# Mutating a nanobody against a HicB antitoxin

A lone tryptophan sits on a helix of the target, a HicB-family antitoxin from Pseudomonadota. With neighbouring strands and a loop, that helix forms the site the nanobody covers.

Target sequence: MLSYPAKILKDGDFFLVSFRDFYHEEPVTQGGTYEEALAMAADWLLSVATIAKEKQEELPQPSQAKN

Starting nanobody: QVQLVESGGGLVQAGGSLRLSCAASGLTSIIRGMAWFRRAPGKEREFVAAILLLGDSTYYADSVKGRFTISRDHAKNTVSLQMNSLRPEDTAVYYCAAAISNTVRGIGNPERYEYWGQGTRVTVSA

Backbone model:
Amino acid sequence: MLSYPAKILKDGDFFLVSFRDFYHEEPVTQGGTYEEALAMAADWLLSVATIAKEKQEELPQPSQAKN
Amino acid sequence: QVQLVESGGGLVQAGGSLRLSCAASGLTSIIRGMAWFRRAPGKEREFVAAILLLGDSTYYADSVKGRFTISRDHAKNTVSLQMNSLRPEDTAVYYCAAAISNTVRGIGNPERYEYWGQGTRVTVSA
Repeated sequence: MLSYPAKILKDGDFFLVSFRDFYHEEPVTQGGTYEEALAMAADWLLSVATIAKEKQEELPQPSQAKN
Repeated sequence: QVQLVESGGGLVQAGGSLRLSCAASGLTSIIRGMAWFRRAPGKEREFVAAILLLGDSTYYADSVKGRFTISRDHAKNTVSLQMNSLRPEDTAVYYCAAAISNTVRGIGNPERYEYWGQGTRVTVSA
């Protein structure tokens, strides 16, 4: 089980989720609350893993979380 | 795998309307957004419209706002693009795209979409 650090930042009415290891840390999912954003972060990572397995591609090595 | 099949393209006179449909099949439970892009001859792919499937939020390119409507049918796993007041500059191949991302950020960037249909041709004559 790989663990990727996530960044969650409020932007207007949404909490945006980004991962430094994916898409140059651009936001990839969001939630209407912090708790929803955490759930969407996990959902997004599971979907990424599913696609990687489907395409027989490896995931990037996780970065270490800051502080 | 997810497969996307577009339909509804054709020839129409300026001022007319067309309705495009995109049917999704396969592992559709991971899809969080769907969009339409278009490519005119000699041009890059251009974002047209998108819908975020959790909440049905819709987004449009400025060039089509007020004329095009994206919608989906929850029962049929289909997304449609109603195109009204068509102009010759709307002539293009229209592509359905699907993404696992659930965010407006990057919604117009084709690199953010993991799955693509083969396209349906729309020709708008003067």

All structures here are predicted, and every effect comes from comparing computed interfaces rather than from measurement. Numbering is sequential along each chain, with no antibody scheme. Residues belong to the binder unless marked as the target's.

At the start, CDR3 supplies most contacts. Ile100 rests against target Trp44, Ser47, Val48 and Ile51, while residues 101 to 103 follow the target's Val28–Gln30 strand. Arg112 pairs with target Glu26, and Arg32 in CDR1 with target Asp43.

## Trial 1

The predicted verdict on arginine 105 to tyrosine and asparagine 109 to arginine is improved binding. In CDR3, position 105 gives up a salt bridge to target Asp11 and packing on target Leu16, and lies against target Glu26 and Pro27. Previously idle position 109 gains a salt bridge to that glutamate, perhaps compensating, and Ser101 gains a hydrogen bond to target Trp44. Both mutations carry forward.

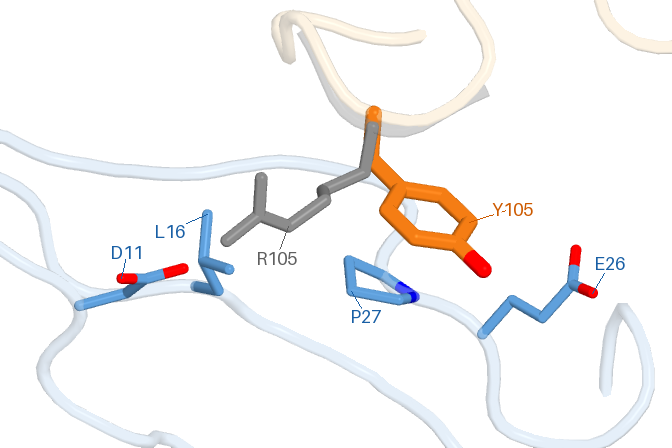
Arginine 105 (gray) to tyrosine (orange), with target Asp11, Leu16, Glu26 and Pro27 in blue. These views use one predicted model apiece and draw its polar contacts as dashes; the text goes by what most predictions agree on, which may be fewer bonds.

## Trial 2

Following serine 101 to tyrosine, asparagine 102 to glutamine and valine 104 to histidine, the modelled complex shows impaired binding. Ser101 and Asn102 normally hydrogen-bond to the target strand's backbone, where larger side chains may not fit. The variant cannot be placed reliably, so its contacts are unknown.

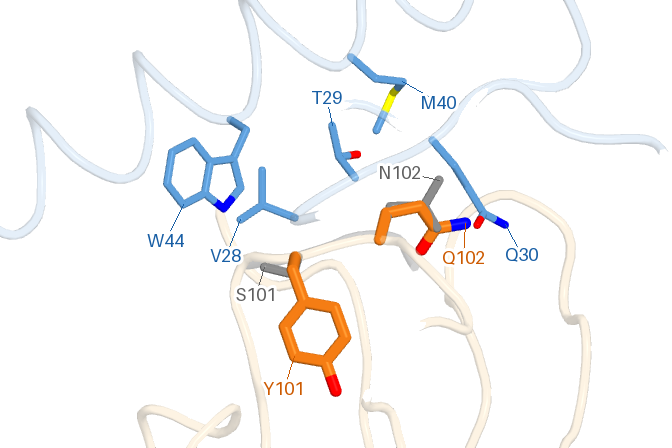
Asparagine 102 to glutamine and serine 101 to tyrosine, near target Val28, Gln30 and Trp44.

## Trial 3

The variant with serine 101 to leucine and threonine 103 to leucine looks like a far worse binder than the running best in prediction. No dependable pose emerges. Leucine lacks the hydroxyls that bond to target Val28, Trp44 and Gln30, and its bulk may crowd the strand.

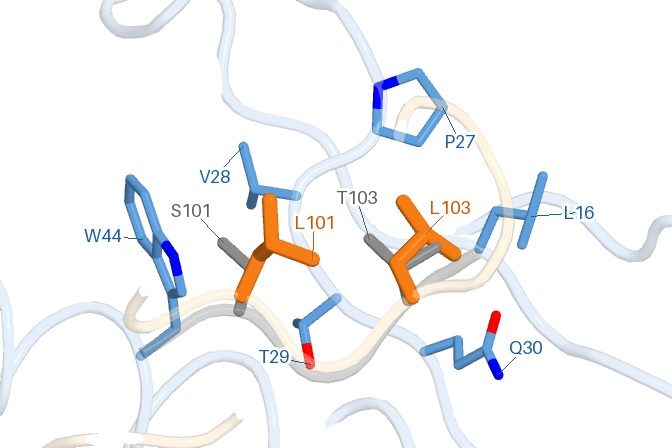
Threonine 103 and serine 101 each to leucine, near target Val28, Gln30 and Trp44.

## Trial 4

The computed verdict on isoleucine 100 to valine, threonine 103 to histidine and glutamate 114 to isoleucine is sharply reduced binding. The original residues touch both the target's helix and its strand. Valine may underfill the helix patch and histidine crowd the strand, but their placement is uncertain.

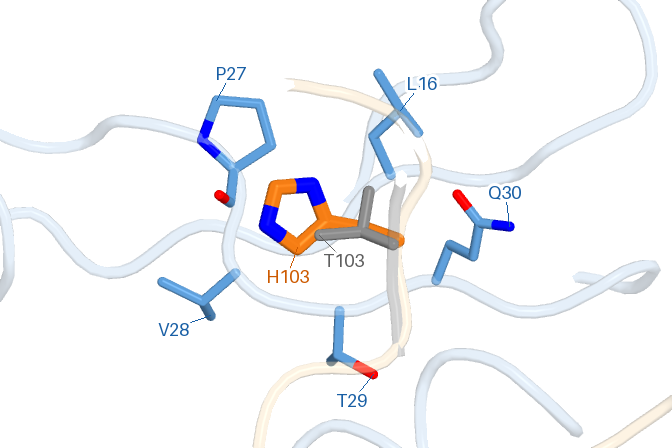
Threonine 103 to histidine, beside target Val28, Thr29 and Gln30.

## Trial 5

Following leucine 54 to serine, tyrosine 105 to arginine and arginine 109 to leucine, predicted binding is severely impaired. The variant has no trustworthy pose. It removes the CDR2 leucine that meets target Met40, along with the ring and the charge that engage target Glu26.

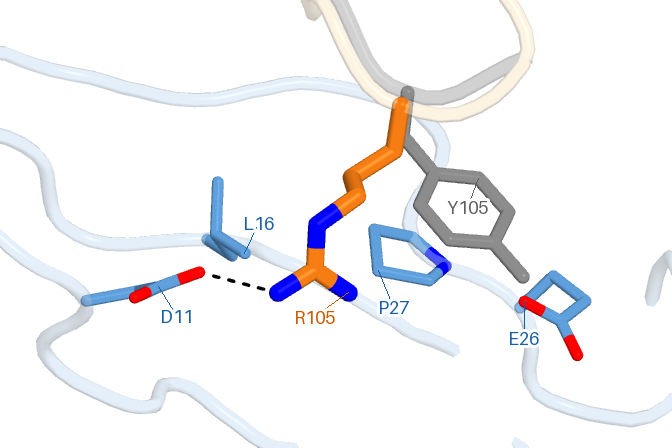
Tyrosine 105 to arginine, near target Asp11, Leu16, Glu26 and Pro27.

## Trial 6

With asparagine 102 to glycine, tyrosine 105 to arginine and arginine 109 to asparagine, the modelled nanobody looks like a worse binder than the running best. Gly102 only grazes the strand, losing hydrogen bonds to target Gln30 and packing on target Met40. The other mutations undo trial 1, so glycine's own cost is unclear.

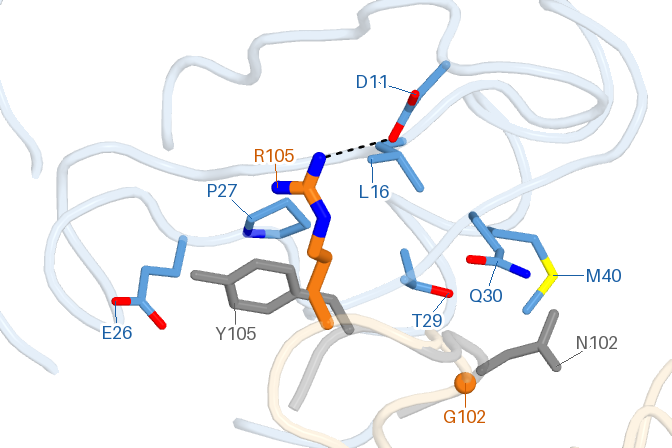
Asparagine 102 to glycine and tyrosine 105 to arginine, near target Asp11, Pro27, Gln30 and Met40.

## Trial 7

The predicted verdict on leucine 54 to serine, tyrosine 105 to phenylalanine and arginine 109 to leucine is reduced binding. These positions lose target Met40 and Glu26, though Phe105 keeps target Pro27. Only residue 105 differs from trial 5, and the milder loss suggests that a ring serves better than arginine in this setting.

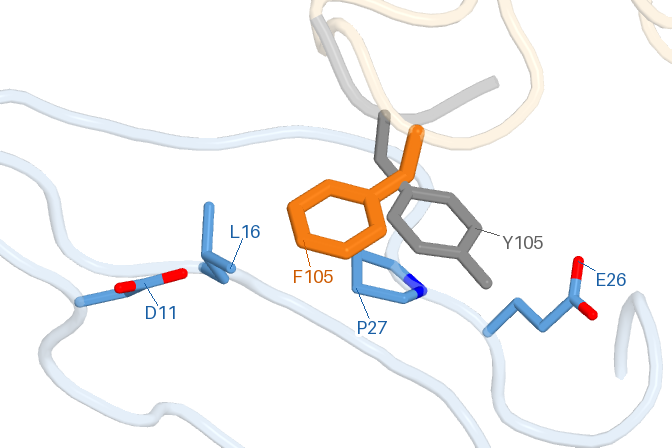
Tyrosine 105 to phenylalanine, near target Leu16, Glu26 and Pro27.

## Trial 8

Following leucine 27 to serine and glutamate 114 to tryptophan, the computed complex shows greatly impaired binding. In the running best, CDR1's Leu27 skims target Thr50 and Glu54, and Glu114 leans on target Ile51. Tryptophan may be too large there, though no reliable pose confirms it.

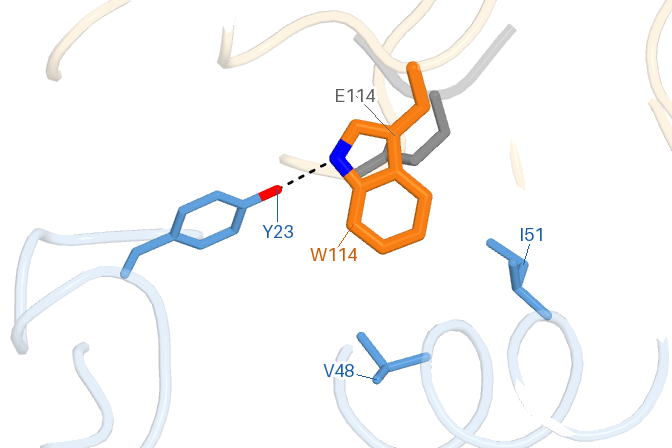
Glutamate 114 to tryptophan, near target Tyr23, Val48 and Ile51.

## Trial 9

The variant with glycine 33 to arginine, threonine 103 to valine and glutamate 111 to aspartate is predicted to be a better binder than the running best. Valine, shaped like threonine, keeps the packing along target Val28 to Gln30 without the hydrogen bond, suggesting that shape matters more. Arg33 makes no lasting contact, Asp111 still brushes target Tyr23, and framework Gln1 gains packing on target Glu54. All three mutations carry forward, their contributions unseparated.

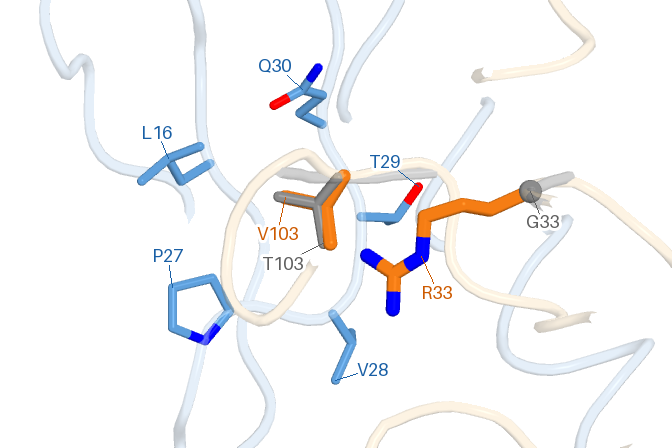
Threonine 103 to valine and glycine 33 to arginine, with target Val28, Thr29 and Gln30.

## Trial 10

The modelled verdict on leucine 52 to histidine, aspartate 111 to serine and tyrosine 115 to arginine is much reduced binding. Position 115 trades packing on target Ile51 for a salt bridge to target Glu54, where nearby target Lys55 may repel it. Positions 52 and 111 contribute little contact either way. Elsewhere, Leu54 leaves target Met40 and Ser101 loses its bond to target Trp44.

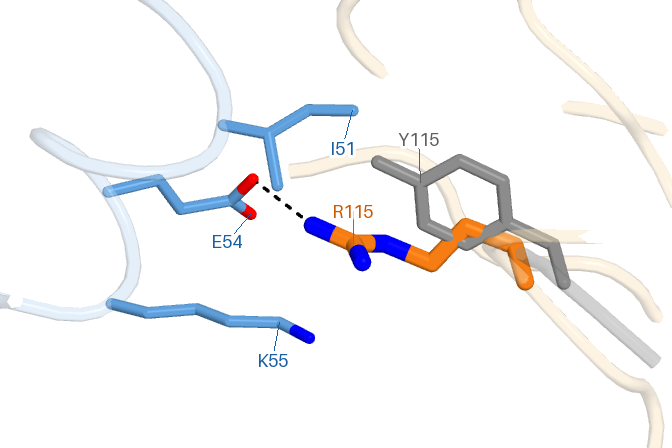
Tyrosine 115 to arginine, beside target Ile51, Glu54 and Lys55.

## Trial 11

Following leucine 27 to isoleucine, serine 101 to asparagine and tyrosine 105 to arginine, predicted binding falls steeply, and the pose is unresolved. Asparagine is polar but may be too long to reproduce serine's bonds to target Val28 and Trp44. The accompanying mutations could also contribute.

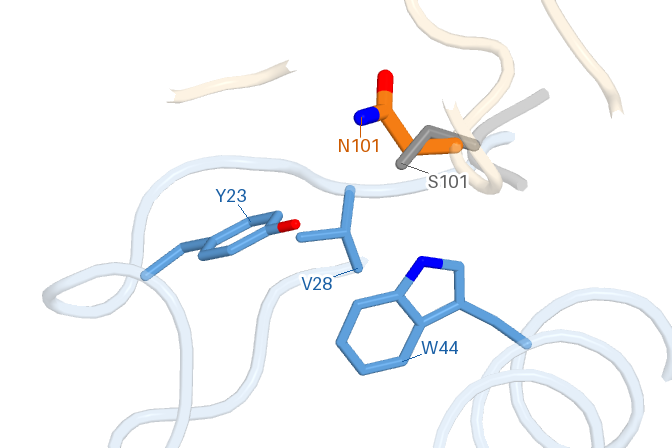
Serine 101 to asparagine, near target Tyr23, Val28 and Trp44.

## Trial 12

With isoleucine 30 to asparagine, isoleucine 100 to threonine and aspartate 111 to isoleucine, the modelled variant looks like a far worse binder than the running best. Both original isoleucines cover target Ser47 and Ile51. Polar replacements probably suit this largely hydrophobic helix face poorly, although the new contacts cannot be established.

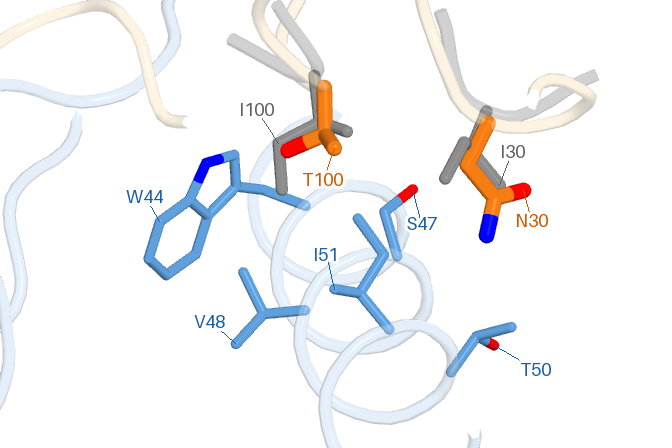
Isoleucine 100 to threonine and isoleucine 30 to asparagine, near target Trp44, Ser47 and Ile51.

## Trial 13

The computed verdict on threonine 28 to isoleucine, alanine 99 to glycine and glutamate 114 to aspartate is improved binding. Position 114 exchanges a hydrogen bond to target Tyr23 for packing on target Ile51, while positions 28 and 99 still make no steady contact. Ser101 gains packing on target Val28 and Tyr105 on target Leu16, but Asn102 leaves target Met40. CDR3 may settle differently, though the contacts do not clearly explain the gain. All three mutations carry forward.

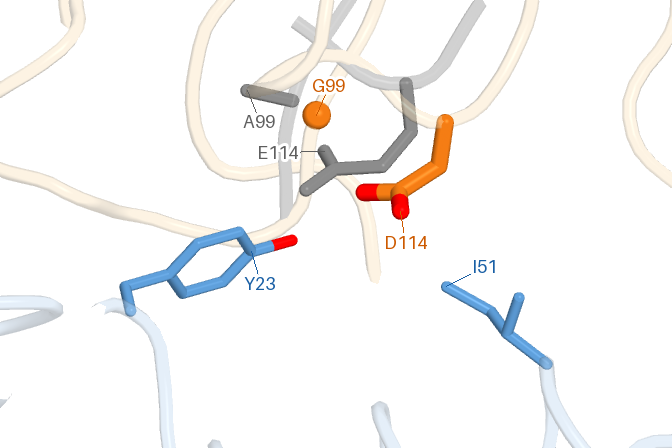
Glutamate 114 to aspartate and alanine 99 to glycine, with target Tyr23 and Ile51.

## Trial 14

Following tyrosine 105 to arginine and arginine 109 to asparagine, the predicted complex shows essentially unchanged binding. Position 105 keeps target Pro27 and shifts from target Leu16 to Glu26, while position 109 loses its salt bridge. New Asn102 hydrogen bonds to target Thr29 and Gln30 may compensate. Trial 1's benefit apparently depends on the surrounding sequence, and the running best stands.

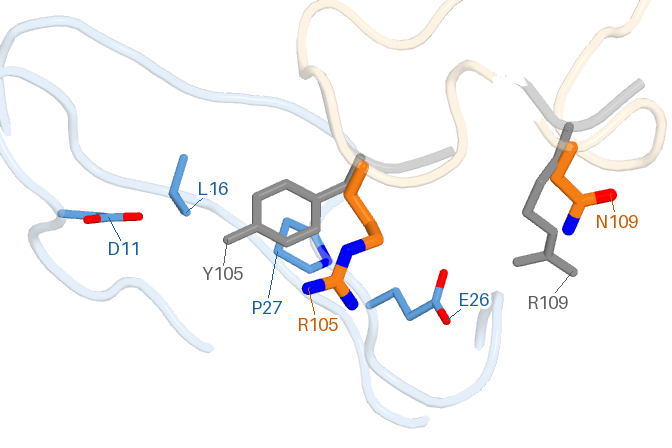
Tyrosine 105 to arginine and arginine 109 to asparagine, near target Leu16, Glu26 and Pro27.

## Trial 15

The variant with arginine 32 to histidine, valine 103 to threonine and arginine 112 to methionine is expected to bind far worse than the running best. Both arginines' salt bridges, to target Asp43 and Glu26, disappear, as does a hydrogen bond to the backbone of target Pro27. These losses likely outweigh Thr103's restored bond to target Gln30.

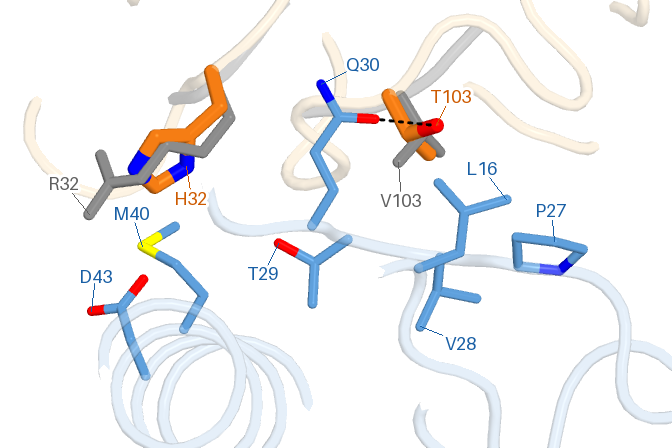
Valine 103 to threonine and arginine 32 to histidine, near target Gln30, Met40 and Asp43.

## Trial 16

The predicted verdict on leucine 27 to tryptophan, tyrosine 105 to alanine and arginine 112 to serine is strongly reduced binding. Trp27 gains packing on target Thr50, but Ala105 loses target Leu16. Ser112 lets go of target Glu26 and Pro27 and scarcely reaches target Tyr23. Together with trial 15, this points to Arg112 without isolating it.

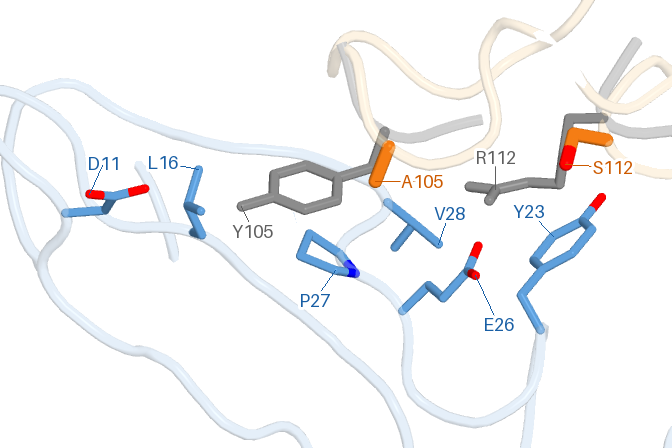
Arginine 112 to serine and tyrosine 105 to alanine, near target Leu16, Tyr23, Glu26 and Pro27.

## Trial 17

Following leucine 54 to isoleucine, isoleucine 100 to leucine and tyrosine 115 to leucine, the modelled complex shows impaired binding. Ile54 loses target Met40, Leu100 loses target Trp44, and Leu115 keeps target Ile51 but drops the hydrogen bond to target Glu54. Hydrophobic character alone seems insufficient.

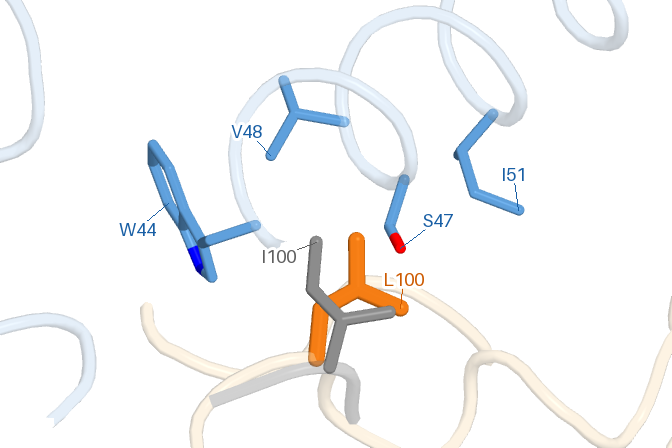
Isoleucine 100 to leucine, with target Trp44, Ser47, Val48 and Ile51.

## Trial 18

With isoleucine 100 to methionine and tyrosine 105 to tryptophan, the computed variant looks like a far worse binder than the running best. Met100 touches the same helix residues, and Trp105 swaps target Leu16 for target Glu26. Asp114 leaves target Ile51 and Tyr115 loses its bond to target Glu54. The loop may shift, but the contacts only partly explain so large a drop.

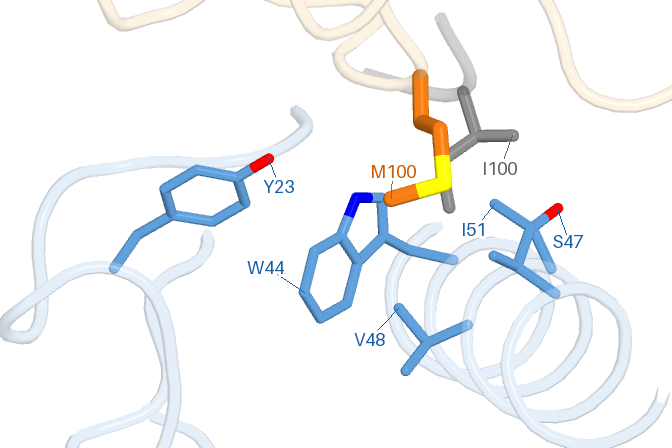
Isoleucine 100 to methionine, with target Trp44, Ser47, Val48 and Ile51.

## The final design

The overall best comes from trial 13 and combines the mutations of trials 1, 9 and 13. It is predicted to bind far better than the start, with moderate confidence in its interface.

Final sequence: QVQLVESGGGLVQAGGSLRLSCAASGLISIIRRMAWFRRAPGKEREFVAAILLLGDSTYYADSVKGRFTISRDHAKNTVSLQMNSLRPEDTAVYYCAAGISNVVYGIGRPDRYDYWGQGTRVTVSA

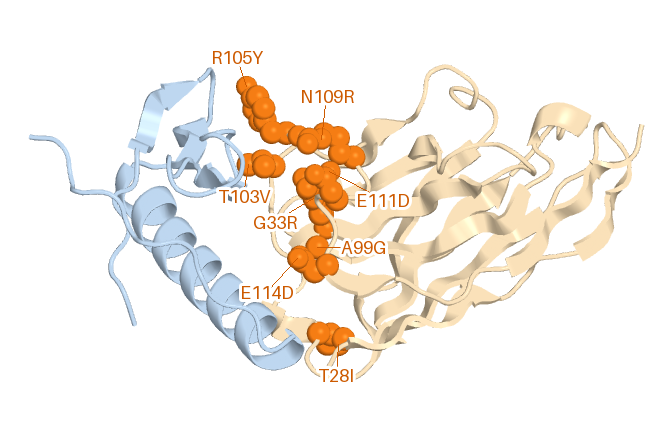
The final complex, with the target pale blue, the binder pale orange and side chains that differ from the start as orange spheres.

## What this target wants

Because mutations come in groups, preferences at single positions are inferences. Against the target's helix, the predictions favor isoleucine at 100 over the patch from target Trp44 to Ile51, supported by Ile30, Leu54 and Tyr115. Along the target's strand, they favor compact residues: hydrogen-bonding Ser101 and Asn102, then valine or threonine at 103.

Around this core, they favor Arg32 facing target Asp43, Arg112 facing target Glu26, and an acidic residue at 114. Tyr105 and Arg109 help together in the starting sequence but appear dispensable in the final one.

The predictions disfavor variants that add bulk at 101, 103 or 114, reshape Ile100, make the hydrophobic contacts polar, remove Arg112, or place a positive charge beside target Lys55.